The binder covers a patch of strands and loops on PqqD, a peptide chaperone in pyrroloquinoline quinone biosynthesis from Pseudomonadota. It is an 80-residue minibinder that lays two helices across this surface.

Target sequence: MTSPTLPTPEHRYVINPLFLFRWEASQNAHVLLYPEGVVKLNASAASILKLCNGTYNVTQMVDHLSERYDGSPRELIGQSLIKFLEAADAKGWINAVA

Starting binder: MVEELRRLERAVKRIFRPIWRGLLRAIRRLERSMEREGATPESERTLENLYRLAYVIQSTNSAILSEIRRARRRAEAAAQ

Predicted structure:
């Protein structure tokens, strides 16, 4: 684990390959399934994790989320995204990639 | 006893991790094939069975680790 750093606009993320991200009908939610457990995700977390496929940097994620949540200020969406990415990285759910 | 249980916990993790990785690789390979070539009732059924297997593996691994951790906590308490 590297020291915690805030996501930068150029960072891209992938879901940790040990996690299976999928919709779980029995929980009416997306989940992260891994060998030791299951994490139930709220709608916002799921929306962000759908973008964690190595394609989008943080700026591009804000763009996609702003389009989806067009009633929210872009700055607020960006702050929430950065907070989520930092927490998810710390929990080992996602990894930063070049 | 505490140290023995710690070693067992590590051994279980070491066993289940490659099994899990292998299963996820199989799932992802099938998903890519279905996306590229189109899904069929057979491929959809296979994928559902692989997901079900993933839940079985996760629940088994979790149950084993839970019991080892419980035993370790008791051994720690007895050593106080």
């Amino acid at each position: 684990m590297t020291s915690p750093t805030l996501p930068t606009p150029e960072h891209r993320y992938v879901i940790n390959p040990l996690f299976l991200f999928r919709w779980e009908a029995s929980q009416n939610a997306h989940v992260l399934l891994y060998p030791e457990g299951v994490v139930k995700l709220n709608a916002s977390a799921a929306s962000i994790l759908k973008l964690c496929n190595g394609t989008y940097n943080v700026t591009q994620m804000v763009d996609h989320l702003s389009e989806r949540y067009d009633g929210s200020p872009r700055e607020l969406i960006g702050q929430s995204l950065i907070k989520f990415l930092e927490a998810a990285d710390a929990k080992g759910w996602i990894n930063a990639v070049a | 006893m505490v140290e023995e249980l710690r070693r067992l916990e590590r051994a279980v993790k070491r066993i289940f991790r490659p099994i899990w990785r292998g299963l996820l690789r199989a799932i992802r390979r099938l998903e890519r094939s279905m996306e590229r070539e189109g899904a069929t009732p057979e491929s959809e059924r296979t994928l559902e069975n692989l997901y079900r297997l993933a839940y079985v593996i996760q629940s088994t691994n979790s149950a084993i680790l839970s019991e080892i951790r419980r035993a370790r906590r008791r051994a720690e308490a007895a050593a106080q």

The target's strands offer hydrophobic Leu20 and Leu33 along with charged Arg22 and Glu24. One loop presents Pro17, Leu18 and Phe19, and another presents Pro35 and Glu36. All structures and binding effects here come from computation, not measurement. Each trial mutates the best design so far, beginning with the starting binder.

## Trial 1: K13E/Y51F

Q: Does K13E/Y51F tend to improve or spoil predicted binding?

A: It seems to do neither, and is not kept. In the binder's first helix, Glu13 puts a like charge near the target's Glu36, where Lys13 made a salt bridge. In the second helix, Phe51 rests on the target's Leu20 and Arg22 as tyrosine did. Both the bridge and the hydroxyl look dispensable.

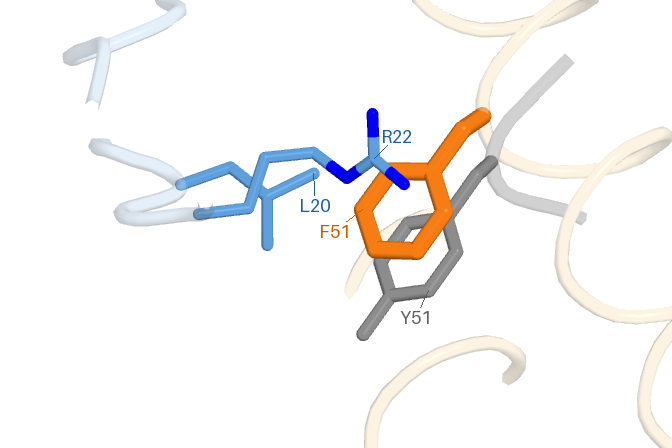
Y51F beside the target's Leu20 and Arg22, with the old side chain gray, the new one orange and target residues blue. The close-ups each come from a single predicted structure, whose polar contacts are dashed; the text counts only contacts that most of the models share.

## Trial 2: E48K/R69H

Q: If E48K/R69H went into the binder, would the modelled complex be more or less stable?

A: About equally stable, so nothing changes. The binder's Glu48 only grazed the target's Arg22, and lysine finds no lasting partner. His69 gives up arginine's salt bridge to the target's Glu36, and the bridge from the binder's Lys13 also disappears, suggesting that these pairings contribute little here.

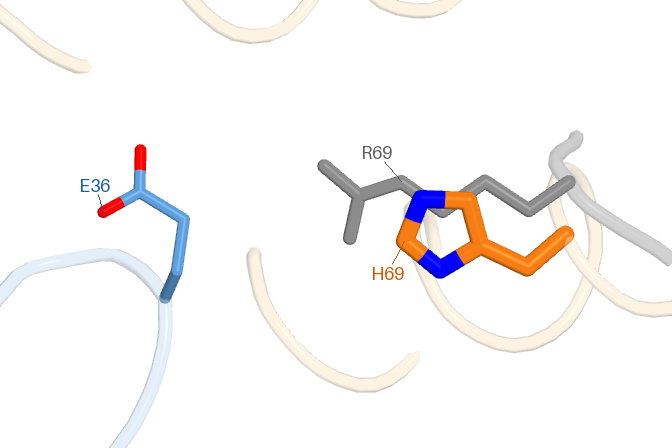
R69H near the target's Glu36.

## Trial 3: R28M/A54V

Q: Is R28M/A54V predicted to bind more tightly than the best design so far?

A: No, about as tightly, and it is set aside. The binder's Met28 cannot make arginine's hydrogen bonds to the backbone of the target's Pro17 and Phe19. Its Val54, however, reaches the target's Leu20, which alanine only brushed. Loss and gain may cancel.

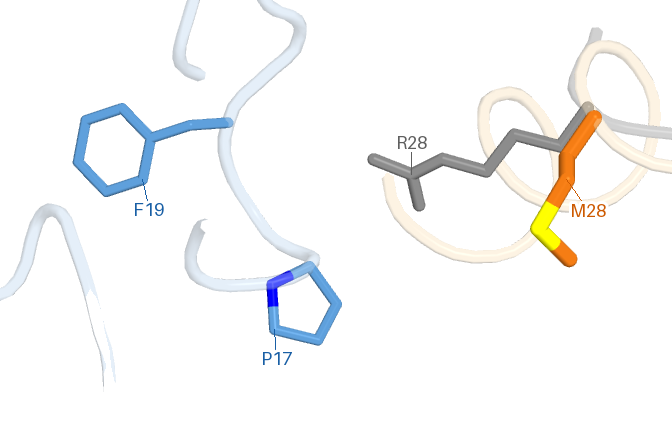
R28M near the target's Pro17 and Phe19.

## Trial 4: Y55E/N61L

Q: Is Y55E/N61L expected to help or hurt binding?

A: It hurts in the model and is dropped. The binder's Tyr55 lay against the target's Leu33 and hydrogen-bonded to Glu24. Glutamate pairs with the target's Arg22 instead, but brings negative charge close to Glu24. The binder's Leu61 touches the target's Pro35 without asparagine's backbone hydrogen bond. Either change could be responsible.

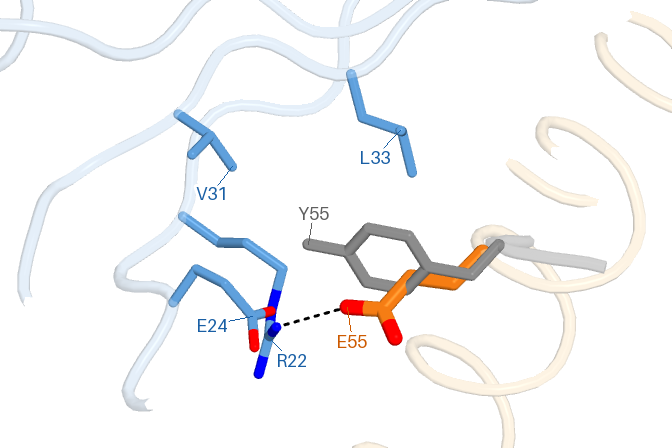
Y55E among the target's Arg22, Glu24, Val31 and Leu33.

## Trial 5: W20H/N61R

Q: Would W20H/N61R make the predicted complex more or less stable?

A: Less stable, so it is discarded. The binder's His20 keeps tryptophan's hydrogen bond to the backbone of the target's Leu18 and still meets Leu33, Tyr34 and Pro35, but stops packing against Leu18. Its Arg61 leaves the target's Pro35 backbone for a salt bridge with Glu36. A smaller, more polar ring may suit this hydrophobic spot poorly, though the mutations are not separated.

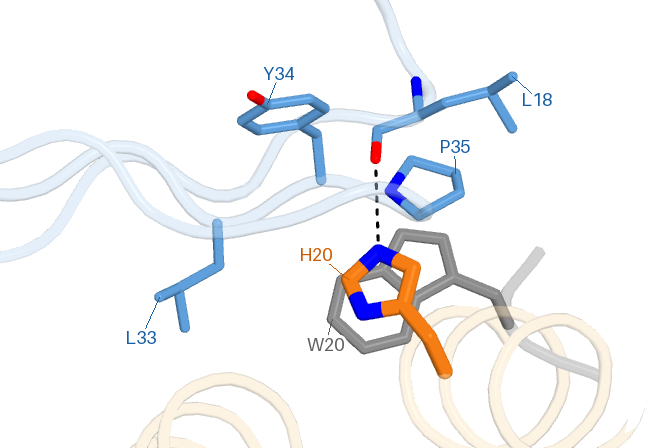
W20H with the target's Leu18, Leu33, Tyr34 and Pro35.

## Trial 6: K13L/R17K

Q: Does K13L/R17K grip the target more tightly in the model?

A: No, less tightly, and it is not kept. The binder's Leu13 leans on the target's Glu36 in place of a salt bridge, while its Lys17 makes fuller contact with the target's Leu18. Earlier trials tolerated losing that bridge, so its absence is an unconvincing explanation.

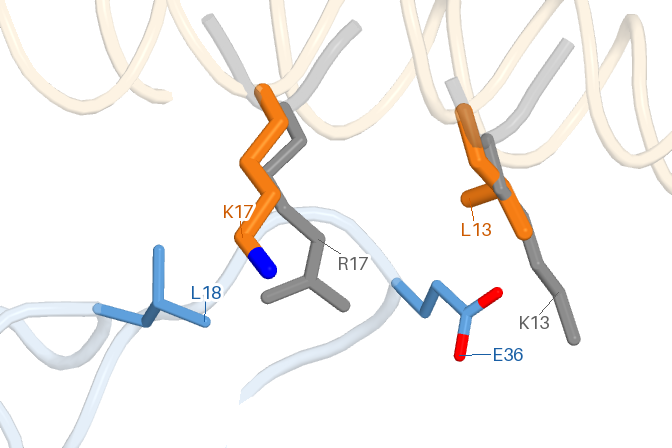
K13L and R17K near the target's Leu18 and Glu36.

## Trial 7: N61I/S62N

Q: Does N61I/S62N improve or spoil computed binding?

A: It spoils it, and the starting binder stays. Its Asn62 sits against the target's Glu36, which serine hardly reached, but Ile61 loses the hydrogen bond to the target's Pro35 backbone and holds no steady contact. That missing bond is a plausible cost.

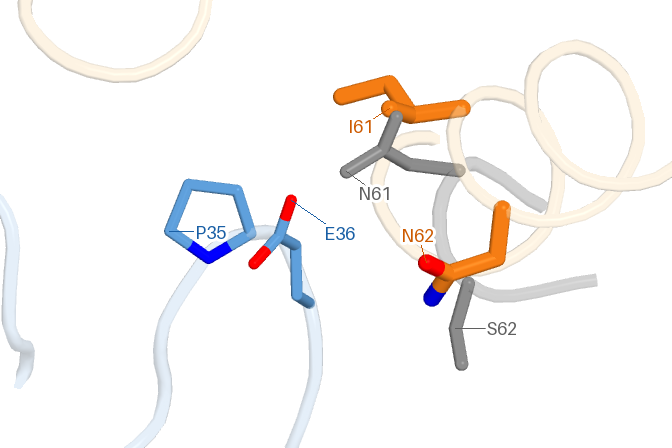
N61I and S62N near the target's Pro35 and Glu36.

## Trial 8: Y51S/Q58E

Q: With Y51S/Q58E, is the modelled complex more or less stable?

A: Less stable, so the pair is dropped. The binder's Ser51 hydrogen-bonds to the target's Arg22 but no longer covers Leu20. Its Glu58 bonds to the backbone of the target's Gly37 and trades contact with Pro35 for Glu36. Lost hydrophobic bulk or neighboring acids may outweigh the new bonds.

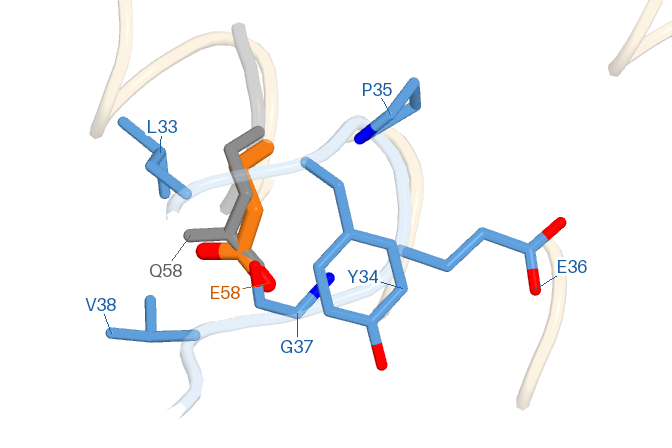
Q58E beside the target's stretch from Leu33 to Val38.

## Trial 9: R17N/N61D

Q: Is tighter binding predicted for R17N/N61D?

A: No, weaker, and it is set aside. The binder's position 17 makes only glancing contact before and after. Its Asp61 resembles asparagine in shape but lacks the amide that donates a hydrogen bond to the target's Pro35 backbone, which may explain the decline.

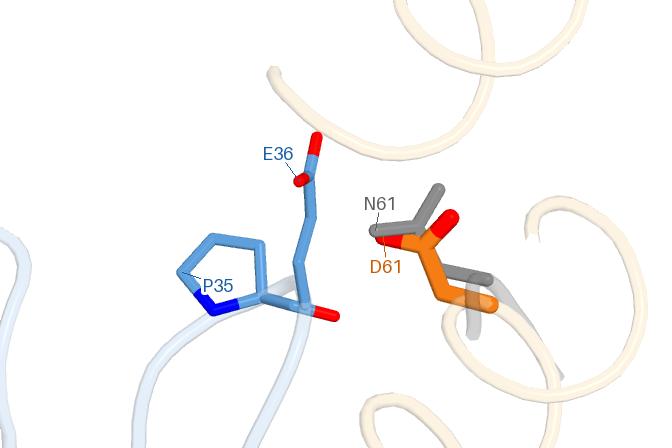
N61D near the target's Pro35 and Glu36.

## Trial 10: K13L/S62A

Q: Does K13L/S62A help or harm predicted binding?

A: It harms it and is discarded. The binder's Ala62 skims the target's Pro35 and Glu36 just as serine did, and Leu13 again lies against Glu36. Leucine may be a poor neighbor for this acid, but it is never tested alone.

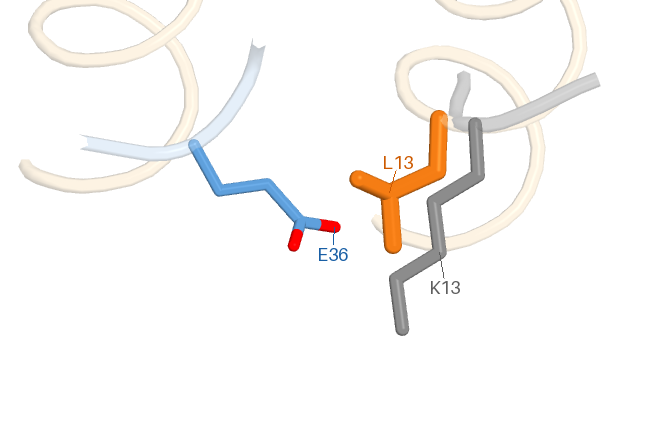
K13L beside the target's Glu36.

## Trial 11: Y51F/N61D

Q: If the binder carried Y51F/N61D, would the computed complex gain or lose stability?

A: It would lose stability, so neither is kept. The binder's Phe51 preserves contact with the target's Leu20 and Arg22, while Asp61 again forfeits the bond to the target's Pro35. Since Y51F was tolerated in trial 1, aspartate is the likelier cause.

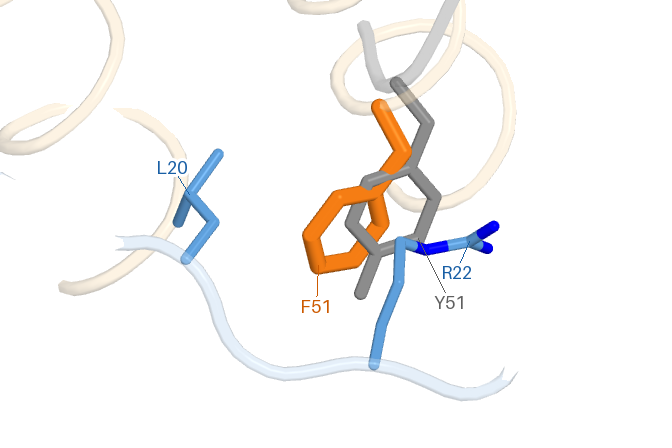
Y51F against the target's Leu20 and Arg22.

## Trial 12: Y51L/S59A

Q: Does Y51L/S59A bind more tightly in the model?

A: Yes, and it becomes the best design so far. The binder's Leu51 stays on the target's Arg22 but leaves Leu20, which the binder's Leu24 now touches. The binder's Lys13 loses its salt bridge, and position 59 has no steady target contact either way. These contacts do not clearly explain the gain, although alanine may stabilize the helix.

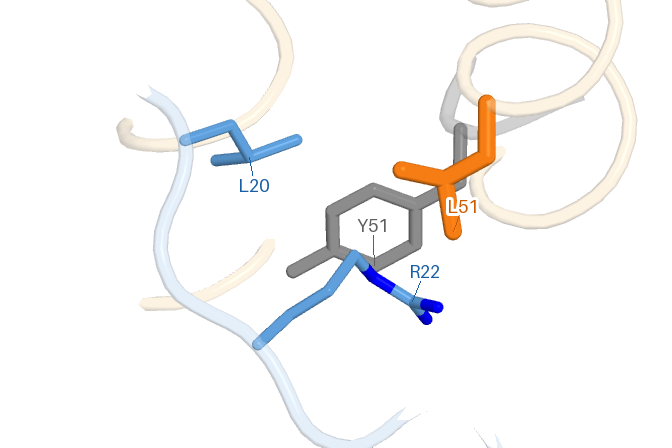
Y51L near the target's Leu20 and Arg22.

## Trial 13: W20F/L24A

Q: Does W20F/L24A tend to improve or spoil predicted binding?

A: It improves it, and both mutations join Y51L/S59A in the best design so far. The binder's Phe20 keeps tryptophan's contacts with the target's Leu33, Tyr34 and Pro35, and Ala24 remains against the target's Leu20. Both release the target's Leu18, hydrogen bond included, while the binder's Arg21 gains contact with the target's Pro17. Smaller side chains may let the first helix settle more comfortably.

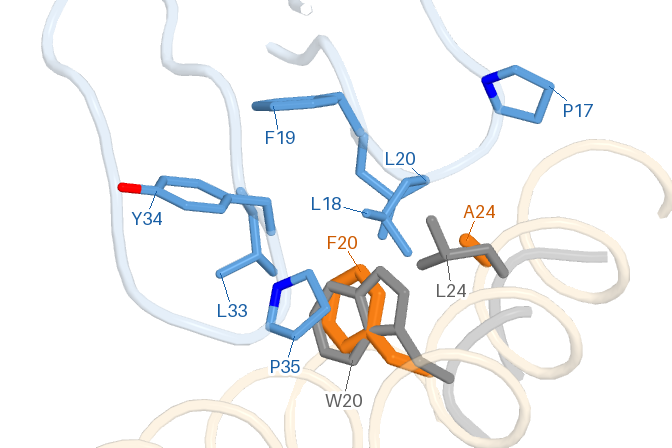
W20F and L24A with the target's Pro17 to Leu20 and Leu33 to Pro35.

## Trial 14: F20A/Y55F

Q: Would F20A/Y55F leave the modelled complex more or less stable?

A: Far less stable, and it is dropped. Alanine removes the binder's ring from the target's Leu33, Tyr34 and Pro35, and Phe55 lacks the hydroxyl that bonded to the target's Glu24. Either could matter, but the model finds no reliable placement for the binder, so new contacts cannot be read.

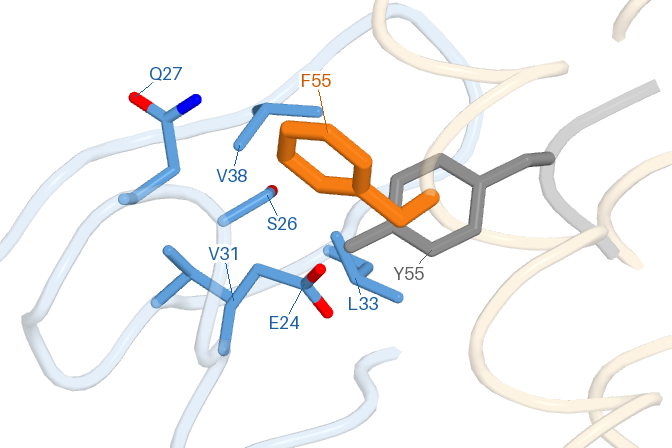
Y55F with the target's Glu24, Val31, Leu33 and Val38.

## Trial 15: R28Y/E31K

Q: Is R28Y/E31K expected to bind more tightly than the best design so far?

A: No, much less tightly, so it is discarded. The binder's Tyr28 keeps a backbone bond to the target's Phe19 and touches Leu20, but loses Pro17. The binder's Glu31 had been pairing with the target's Arg22, and lysine ends that salt bridge. As trial 3 tolerated losing Arg28, the charge reversal is the stronger suspect.

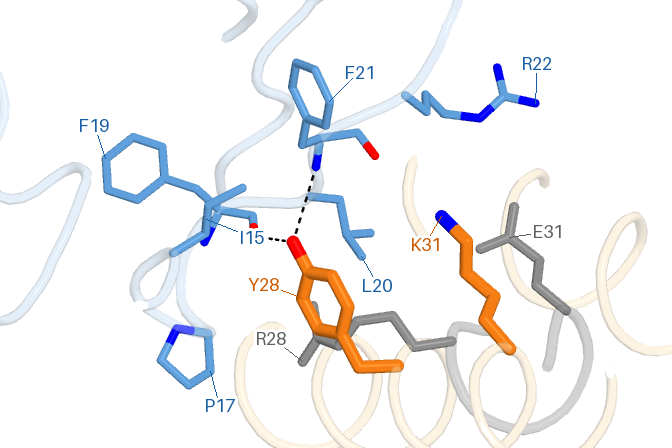
R28Y and E31K near the target's Pro17, Phe19, Leu20, Phe21 and Arg22.

## Trial 16: F20N/R69Y

Q: Does F20N/R69Y strengthen or weaken computed binding?

A: It weakens it greatly and is not kept. No dependable bound arrangement emerges. The binder's Asn20 replaces a hydrophobic ring with a small polar group, and Tyr69 cannot form arginine's salt bridge to the target's Glu36. That bridge looked expendable in trial 2, which points toward the missing ring.

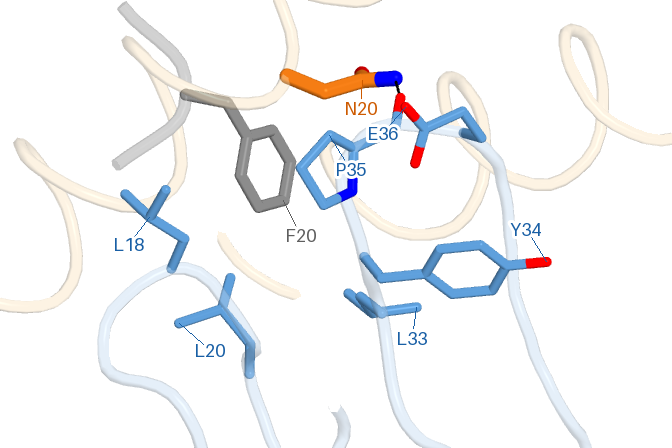
F20N with the target's Leu18, Leu20 and Leu33 to Glu36.

## Trial 17: F20W/L51Y

Q: With F20W/L51Y, is the predicted complex more or less stable?

A: About equally stable, so Phe20 and Leu51 stay. The binder's Trp20 regains its bond to the target's Leu18 backbone, and Tyr51 spreads over the target's Leu20, Arg22 and Leu33, but the binder's Glu31 loses its salt bridge. Since restoring both original rings changes little, L24A and S59A may account for much of the earlier gains.

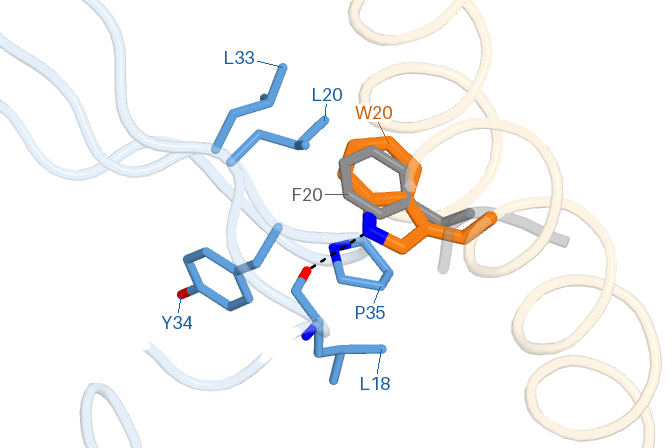
F20W among the target's Leu18, Leu20, Leu33, Tyr34 and Pro35.

## Trial 18: L51E/N61E

Q: Does the model have L51E/N61E binding more tightly?

A: No, far less tightly, and it is dropped. The binder's Glu51 gains a salt bridge with the target's Arg22. Its Glu61, though, loses the bond to the target's Pro35 and crowds the like-charged Glu36, which also loses its bonds to the binder's Ser62 and Arg69. Disruption at this loop probably outweighs the new bridge.

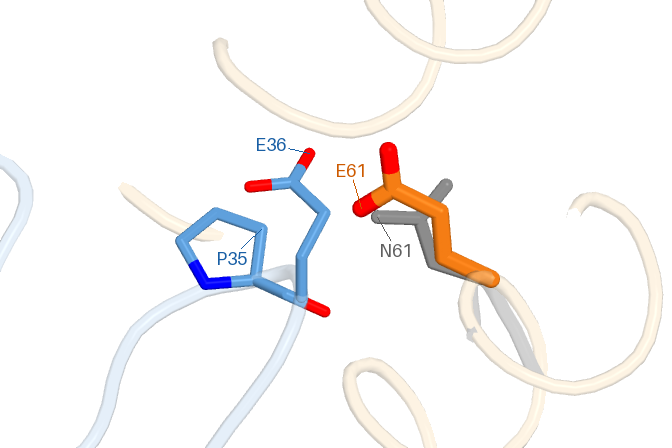
N61E beside the target's Pro35 and Glu36.

## What this target wants

The best design overall carries W20F/L24A/Y51L/S59A. It is predicted to bind far better than the starting binder, with a confidently modelled interface.

Final binder: MVEELRRLERAVKRIFRPIFRGLARAIRRLERSMEREGATPESERTLENLLRLAYVIQATNSAILSEIRRARRRAEAAAQ

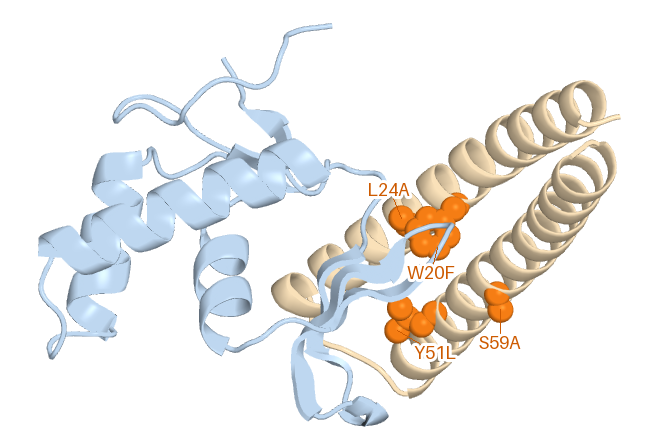
The final complex, with the target pale blue, the binder pale orange and the side chains that differ from the start as orange spheres.

Because mutations came in pairs, preferences at single positions are inferences. In the binder's first helix, the predictions favor phenylalanine or tryptophan at 20, covering the target's Leu33, Tyr34 and Pro35. They also favor a small alanine at 24 against the target's Leu20, and glutamate over lysine at 31, opposite the target's Arg22.

In the second helix, they favor a hydrophobic or aromatic residue at 51, tyrosine at 55 to span the target's Leu33 and Glu24, neutral glutamine at 58, and alanine at 59. Asn61, bonded to the target's Pro35 backbone, is worth preserving: every variant replacing it is predicted to bind worse.

The predictions disfavor small or polar residues at binder position 20, leucine at 13, and acids at 55, 58 or 61, near the target's own glutamates. Salt bridges to the target's Glu36 appear optional, and a new charge pair seems a poor trade for the aromatic packing or the Pro35 hydrogen bond.